Tuning a minibinder against a DUF1508 protein

How can a binder hold a surface that offers both polar backbone groups and small, nonpolar side chains? This site on a DUF1508 domain-containing protein from Mesorhizobium posed that problem, with a strand edge lying beside an alanine-rich helix.

Target sequence: MGIRTNAIHDFNYQIHMLDSHGKVFETLAMANNFEVAKAAFEASLASRTWCTIELCNGGKIIEQATTGGYDIETKTVPILNRRK

Starting minibinder, 93 residues: SAAERVARALRRYGRRAARILVRKGHLEKAESSVEIKRDKNGRPYVELGFQTKKGPIRVRIEDLSLLLAREVLALILKNFFGVSASEIREVLQ

Backbone model:
């Protein structure tokens, strides 16, 4: 075990993309702070179409959202549903 | 590689951001950390960090898209640190 375990011992927050069955398909990002994790969650929603993405802490779902198709008029990815 | 491109951009953006964050009282030194690491399957990811006065913050970006990396940094600066939109645009140039 290394002498320096770093001040960051674990990443308590995860941003997961889900498959069509609601299971974790891929982890997109992790963070050691809620506001940082929330930023990564929002960034992921802004960049991925037709995805369900969740923000988790220690296995507990904090927020989940589903995106739609890229909207050419607004140049954004719409949020179809958001649950906390 | 995608990891090298993302890390290079985040190092540049991170240095600019760190200078602003010192001026605003969030950091002692104008430093950021950007590291390319590999998970257990050998897949690369990038970790971005700042040593703030209230403790370290770190984010791991596994989806190696420059667009995602830029947006993550932008939102951290805006929402966690309270940096203005004009300063964020300056960082991300």
């Amino acid at each position: 075990m290394g002498i320096r375990t770093n001040a960051i011992h674990d990443f308590n927050y995860q941003i997961h993309m889900l498959d069509s069955h609601g299971k974790v398909f891929e982890t997109l990002a992790m963070a050691n702070n809620f506001e940082v994790a929330k930023a990564a969650f929002e960034a992921s929603l802004a960049s991925r179409t037709w995805c369900t993405i969740e923000l988790c802490n220690g296995g507990k779902i904090i927020e989940q959202a589903t995106t739609g198709g890229y909207d050419i008029e607004t140049k954004t990815v719409p949020i179809l549903n958001r649950r906390k | 590689s995608a990891a090298e491109r993302v890390a290079r951009a985040l190092r540049r953006y991170g240095r600019r951001a760190a200078r602003i964050l010192v001026r605003k009282g969030h950091l002692e030194k104008a430093e950021s950390s950007v590291e390319i690491k590999r998970d257990k399957n050998g897949r690369p990811y990038v970790e971005l960090g700042f040593q703030t006065k209230k403790g370290p913050i770190r984010v791991r970006i596994e989806d190696l898209s420059l667009l995602l990396a830029r947006e993550v940094l932008a939102l951290i600066l805006k929402n966690f640190f309270g940096v203005s939109a004009s300063e964020i645009r300056e960082v991300l140039q």

The binder's third strand and the following loop hydrogen-bonded along the target's strand, while its second helix lay against the target's helix. The starting design served as the first running best. All structures and binding effects here were computed and would need experimental confirmation.

1. The first variant had lysine in place of Leu68, a binder helix residue that rested on the target's Ala43 and Ser44. It was predicted to bind far more loosely than the running best. No reliable bound arrangement emerged, probably because burying a charge between the helices was costly.

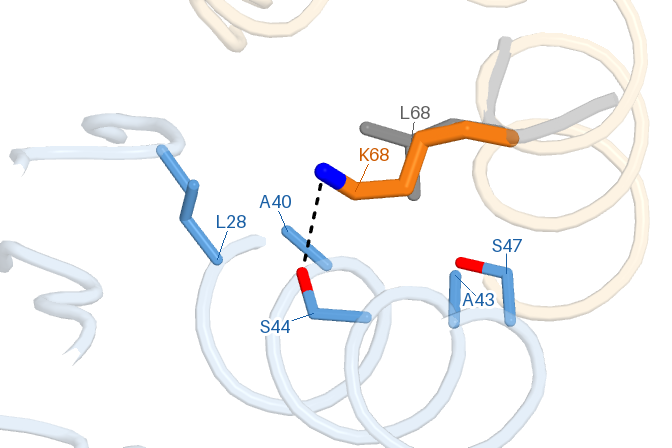
Lysine in place of Leu68, with the old side chain gray, the new one orange and target residues, including Ala43 and Ser44, blue. Only one of the repeated predictions is pictured each time, with dashes for its possible hydrogen bonds; some don't hold up in repeat predictions, and the text doesn't count them.

2. Leucine stood in place of Phe80, which reached from the binder's helix to the target's Asn33, Glu35 and Val36. The modelled bond with the target was about as strong as in the running best, so phenylalanine stayed. Leucine touched only Glu35, suggesting that the ring's wider reach added little.

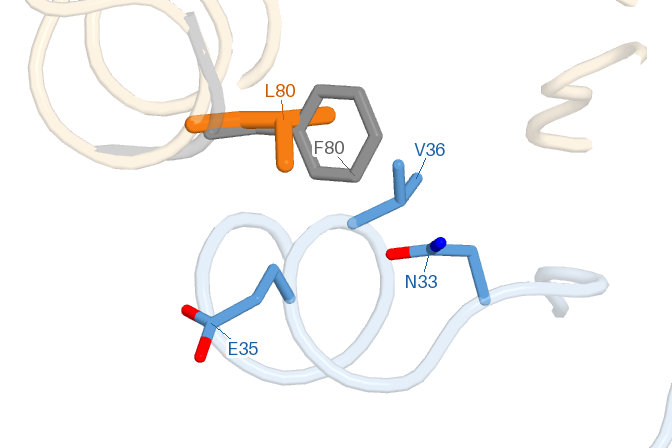
Leucine in place of Phe80, beside target Asn33, Glu35 and Val36.

3. Arginine went in place of Val72, a binder helix residue facing the target's Ala40. According to the prediction, this variant bound far worse than the running best. It found no convincing position on the target; a long, charged side chain probably could not fit valine's small nonpolar space.

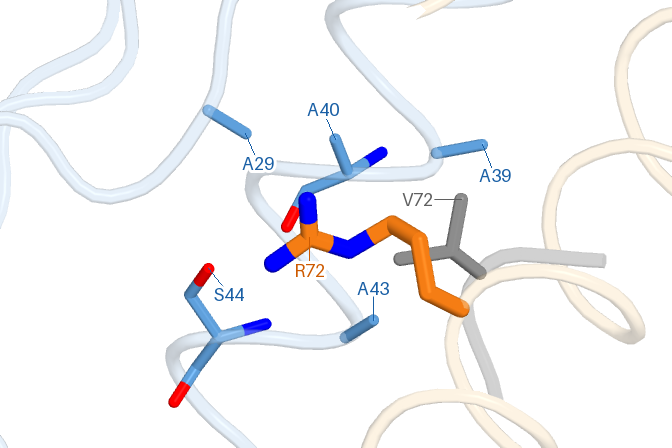
Arginine in place of Val72, overlaid on the earlier design's pose near target Ala40 and Ala43.

4. Isoleucine stood in place of Arg60, a binder strand residue that lay against the target's Phe11 and Met30 and paired with the Met30 backbone. Relative to the running best, this made a poorer predicted binder. The bound arrangement became uncertain, hinting that a short nonpolar side chain could not do arginine's job.

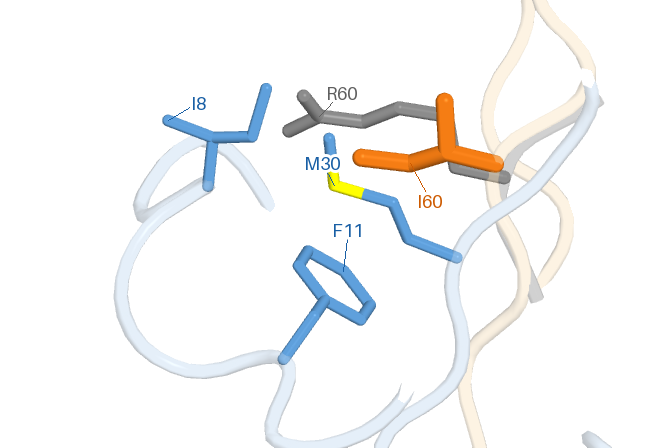
Isoleucine in place of Arg60, near target Ile8, Phe11 and Met30.

5. Histidine in place of Arg60 altered the same contact with the target's Phe11 and Met30. This form was expected to grip less tightly than the running best. Its placement was also unresolved. Histidine and isoleucine both lack arginine's reach and dependable positive charge, and either property may have mattered.

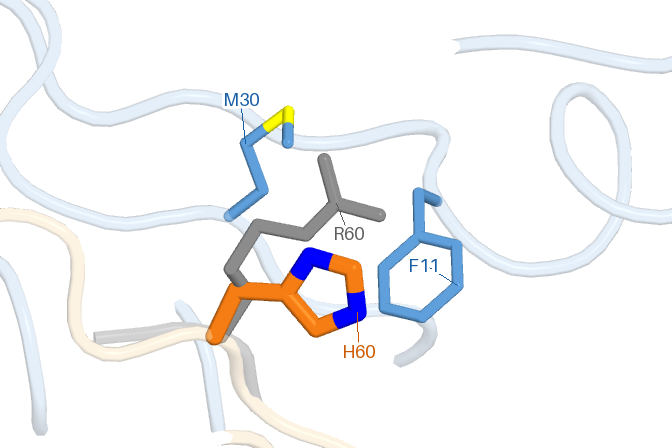
Histidine in place of Arg60, beside target Phe11 and Met30.

6. Lysine went in place of Leu75, which met Ala39, Glu42 and Ala43 on the target's helix. The variant was predicted to bind much like the running best and was not kept. Lysine held the same partners, although the binder's Val59 lost touch with target Val36. Its hydrocarbon stem plausibly stood in for leucine, with the charge tolerated near Glu42.

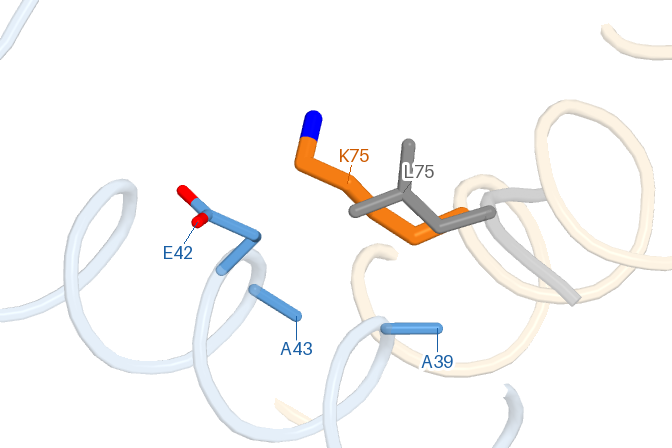
Lysine in place of Leu75, against target Ala39, Glu42 and Ala43.

7. This variant combined lysine in place of Arg60, which touched target Phe11 and Met30, with arginine in place of Ile76, which touched target Val36. The computed bond was far weaker than in the running best. No dependable complex formed. A charge against nonpolar Val36 was a plausible cause, but neither replacement was tested alone.

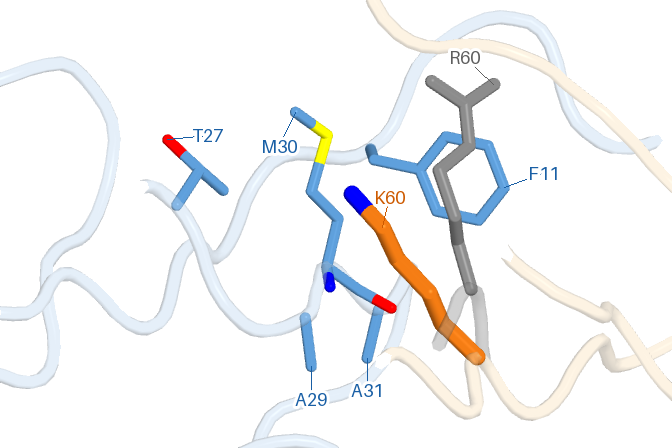
Lysine in place of Arg60, overlaid on the earlier design's pose near target Phe11 and Met30.

8. Threonine stood in place of Ile61, a binder strand residue that only grazed the target's Leu28. By prediction, the variant bound about as well as the running best, which stayed unchanged. Threonine hydrogen-bonded to the Leu28 backbone, perhaps just repaying the cost of taking its hydroxyl out of water.

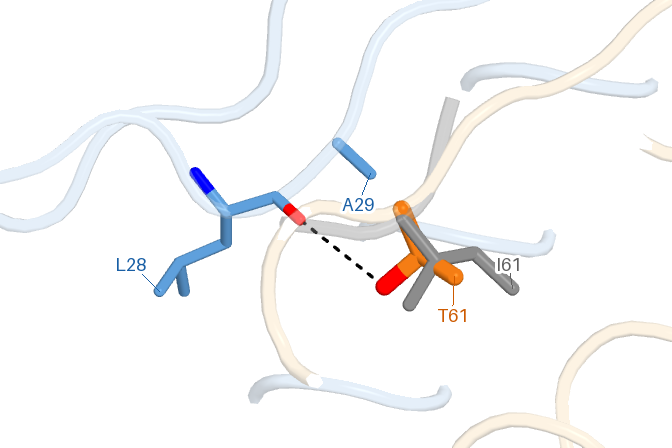
Threonine in place of Ile61, near target Leu28 and Ala29.

9. Aspartate went in place of Val72, opposite the target's Ala40. Compared with the running best, this made a poorer binder in the model. No trustworthy placement emerged. With arginine also disfavored here, the likely lesson was that this alanine surface suited neither sign of charge.

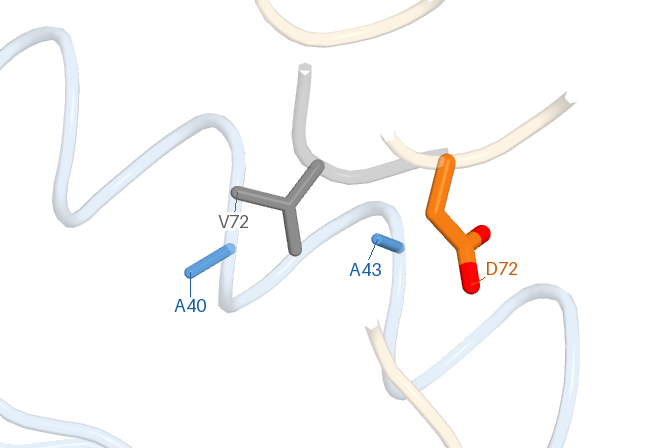
Aspartate in place of Val72, facing target Ala40 and Ala43.

10. Phenylalanine stood in place of Leu68, which touched the target's Ala43 and Ser44. This form was predicted to grip far more tightly and became the running best. The ring kept those contacts and also reached Leu28 and Ala29 on the target's strand. It probably filled a hollow between strand and helix, adding nonpolar burial without lysine's charge.

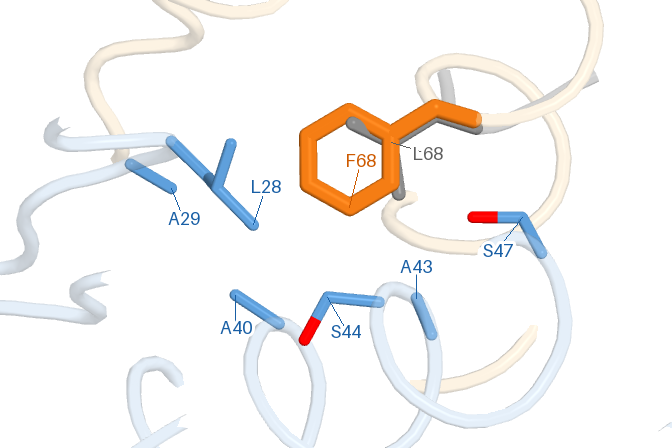
Phenylalanine in place of Leu68, among target Leu28, Ala29, Ala43 and Ser44.

11. Leucine went in place of both Val59 on the binder's strand and Ile76 on its helix, each touching the target's Val36. The variant was predicted to bind more loosely than the running best. Both leucines still met Val36, but the binder's Phe80 no longer did. Altered branching may have disturbed a close fit, though neither replacement could be singled out.

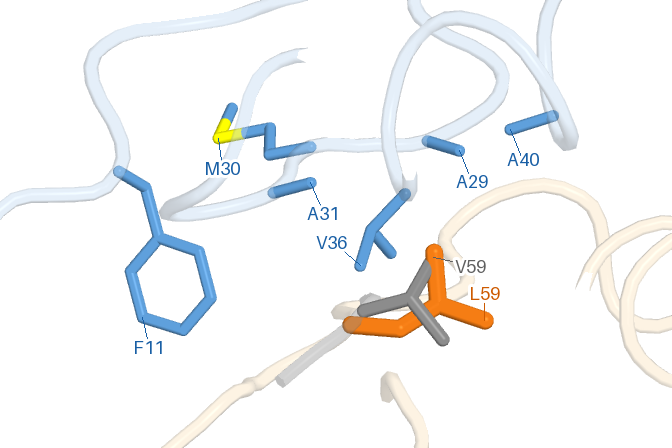
Leucine in place of Val59, near target Ala31 and Val36.

12. Phenylalanine stood in place of Val59, again beside the target's Val36. The modelled bond was far weaker than in the running best. The ring touched target Ala31 and Val36, binder Ile57 reached target Asn33, and binder Asp63 came near the like-charged target Glu26. Extra bulk may have shifted the paired strands, outweighing the added contacts.

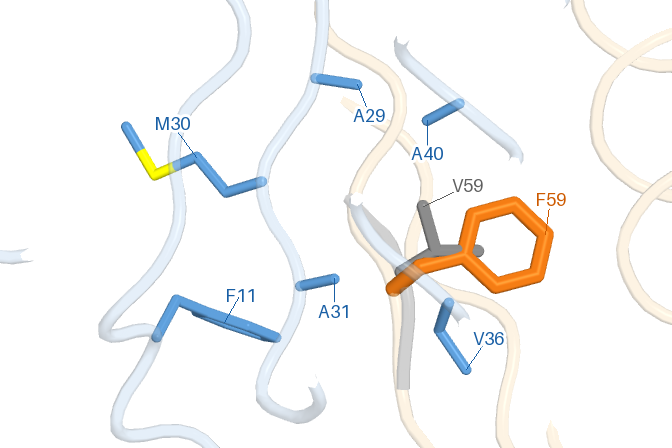
Phenylalanine in place of Val59, near target Ala31, Val36 and Ala40.

13. Glycine went in place of Pro56, a binder strand residue whose backbone hydrogen-bonded to the target's Asn32. According to the prediction, binding hardly differed from the running best, and proline stayed. The hydrogen bond persisted, and binder Ile57 gained contact with target Asn33. This backbone interaction apparently did not need proline's ring.

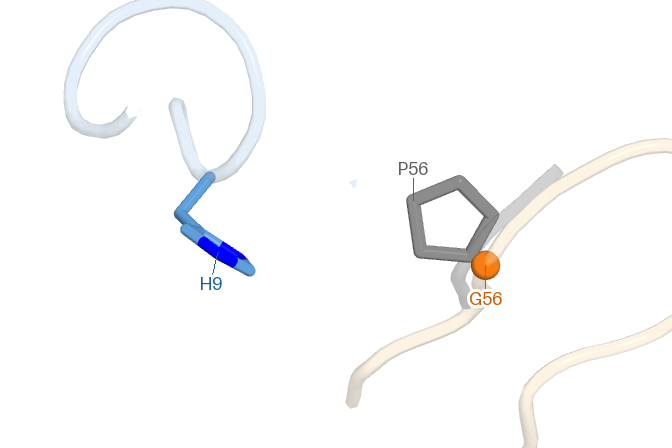
Glycine in place of Pro56, near target His9.

14. Alanine stood in place of Arg58, which lay against the target's Phe11 and hydrogen-bonded through its backbone to target Asn32. Relative to the running best, this made a better predicted binder, and it was carried forward. Alanine kept those interactions, while binder Ile57 met target Asn33. That contact had appeared before without benefit, so the contacts did not explain the gain; relief of crowding was one possibility.

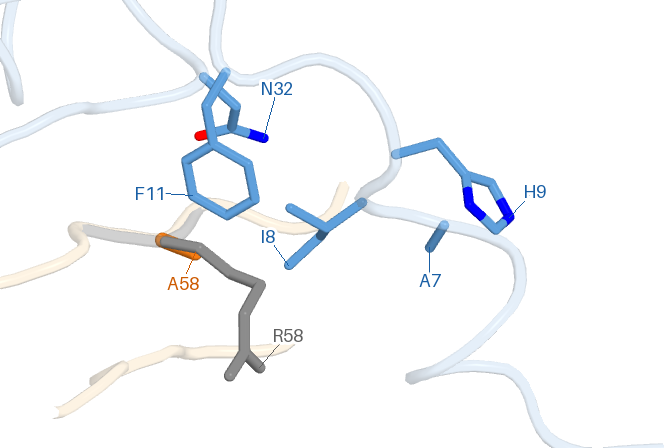
Alanine in place of Arg58, near target Ile8, Phe11 and Asn32.

15. This variant had phenylalanine in place of Glu62 and valine in place of Phe80. The loop glutamate had touched target Thr27 and Leu28 and paired with the Leu28 backbone, while Phe80 had met target Glu35 and Val36. The new form was expected to grip more tightly and became the running best. All those contacts survived, and Phe62 also covered target Ala29 and Met30. That nonpolar coverage was a plausible reason, but the replacements were not separated.

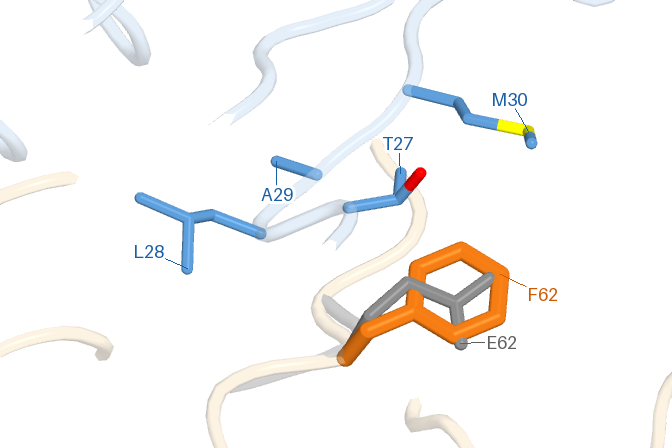
Phenylalanine in place of Glu62, along target Thr27, Leu28, Ala29 and Met30.

16. Proline went in place of Gln51, on the binder's second strand and without a lasting target contact. The variant was predicted to bind much like the running best and was set aside. Proline touched the target's Ile3, a loop contact probably too peripheral to matter.

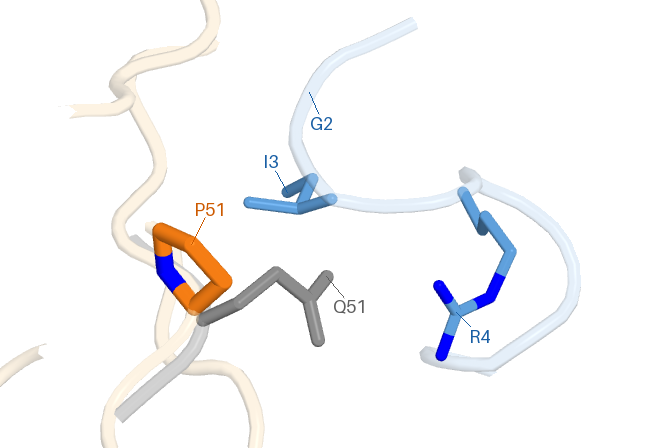
Proline in place of Gln51, near target Gly2, Ile3 and Arg4.

17. Phenylalanine in place of Ser32, a binder loop residue with no regular target partner, accompanied alanine in place of Asp63, which met target Leu28 and formed a salt bridge with target Arg48. The computed bond was about as strong as in the running best, and neither was kept. Phe32 found no partner, while Ala63 retained the packing and backbone pairing with Leu28. The lost salt bridge seemed to have contributed little.

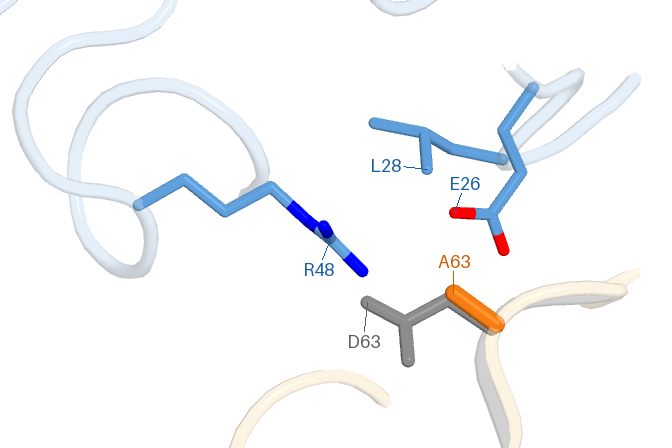
Alanine in place of Asp63, near target Glu26, Leu28 and Arg48.

18. Leucine stood in place of the binder's Gln51, which had no consistent contact with the target. In the prediction, this variant bound essentially no differently from the running best, so glutamine remained. Leucine reached target Ile3, and binder Leu67 met target Ser47. As with proline, touching Ile3 appeared to offer little.

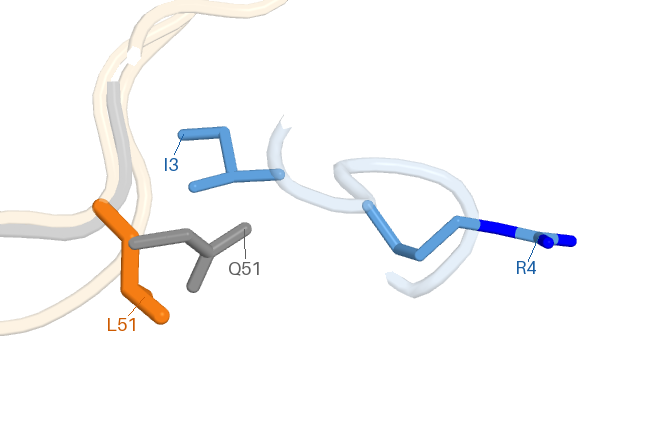
Leucine in place of Gln51, near target Ile3 and Arg4.

19. The binder's first strand received tryptophan in place of Ser33, which only brushed target Ile3, and threonine in place of Lys37, which lacked a stable target contact. Relative to the running best, these made a roughly equivalent predicted binder and were not retained. Tryptophan lay against target Arg4 and Ile8, while threonine stayed unengaged. The new contacts may have been too exposed to help.

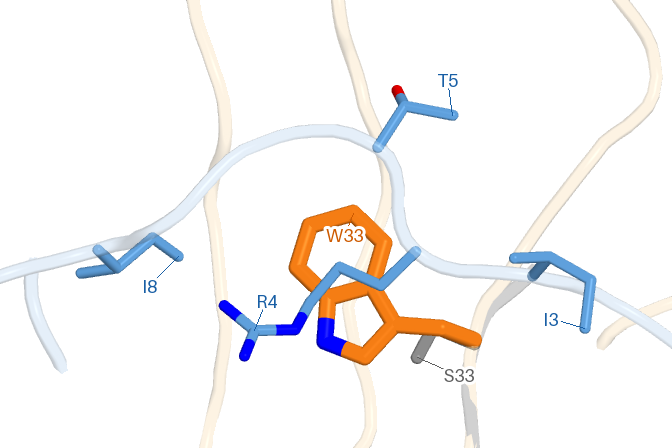
Tryptophan in place of Ser33, near target Ile3, Arg4 and Ile8.

The overall best was variant 15, carrying Ala58, Phe62, Phe68 and Val80. It was predicted to bind far better than the starting design, with a confidently modelled interface.

Final sequence: SAAERVARALRRYGRRAARILVRKGHLEKAESSVEIKRDKNGRPYVELGFQTKKGPIAVRIFDLSLLFAREVLALILKNVFGVSASEIREVLQ

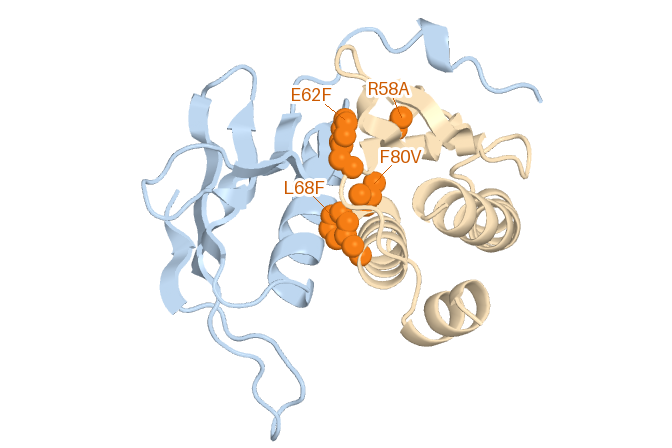
The final complex, with the target pale blue, the binder pale orange and side chains that differ from the start as orange spheres.

The predictions favored a binder whose backbone, at positions 56, 58, 60, 62 and 63, hydrogen-bonded along the target's Asn32, Met30 and Leu28, with nonpolar packing alongside. The clearest preference was phenylalanine at binder position 68, spanning the target's strand and helix. Alanine was favored over arginine at 58, whereas arginine outperformed isoleucine and histidine at 60. Phenylalanine at 62 and valine at 80 were favored as a pair. The binder's Val59, Val72 and Ile76 were best left as compact, branched side chains near the target's Val36 and Ala40.

The predictions disfavored charge at binder positions 68 and 72 and a bulky ring at 59, although lysine was tolerated at 75. Added contacts with the target's amino-terminal segment and the salt bridge to its Arg48 appeared to matter little beside a close nonpolar fit at the center of the site.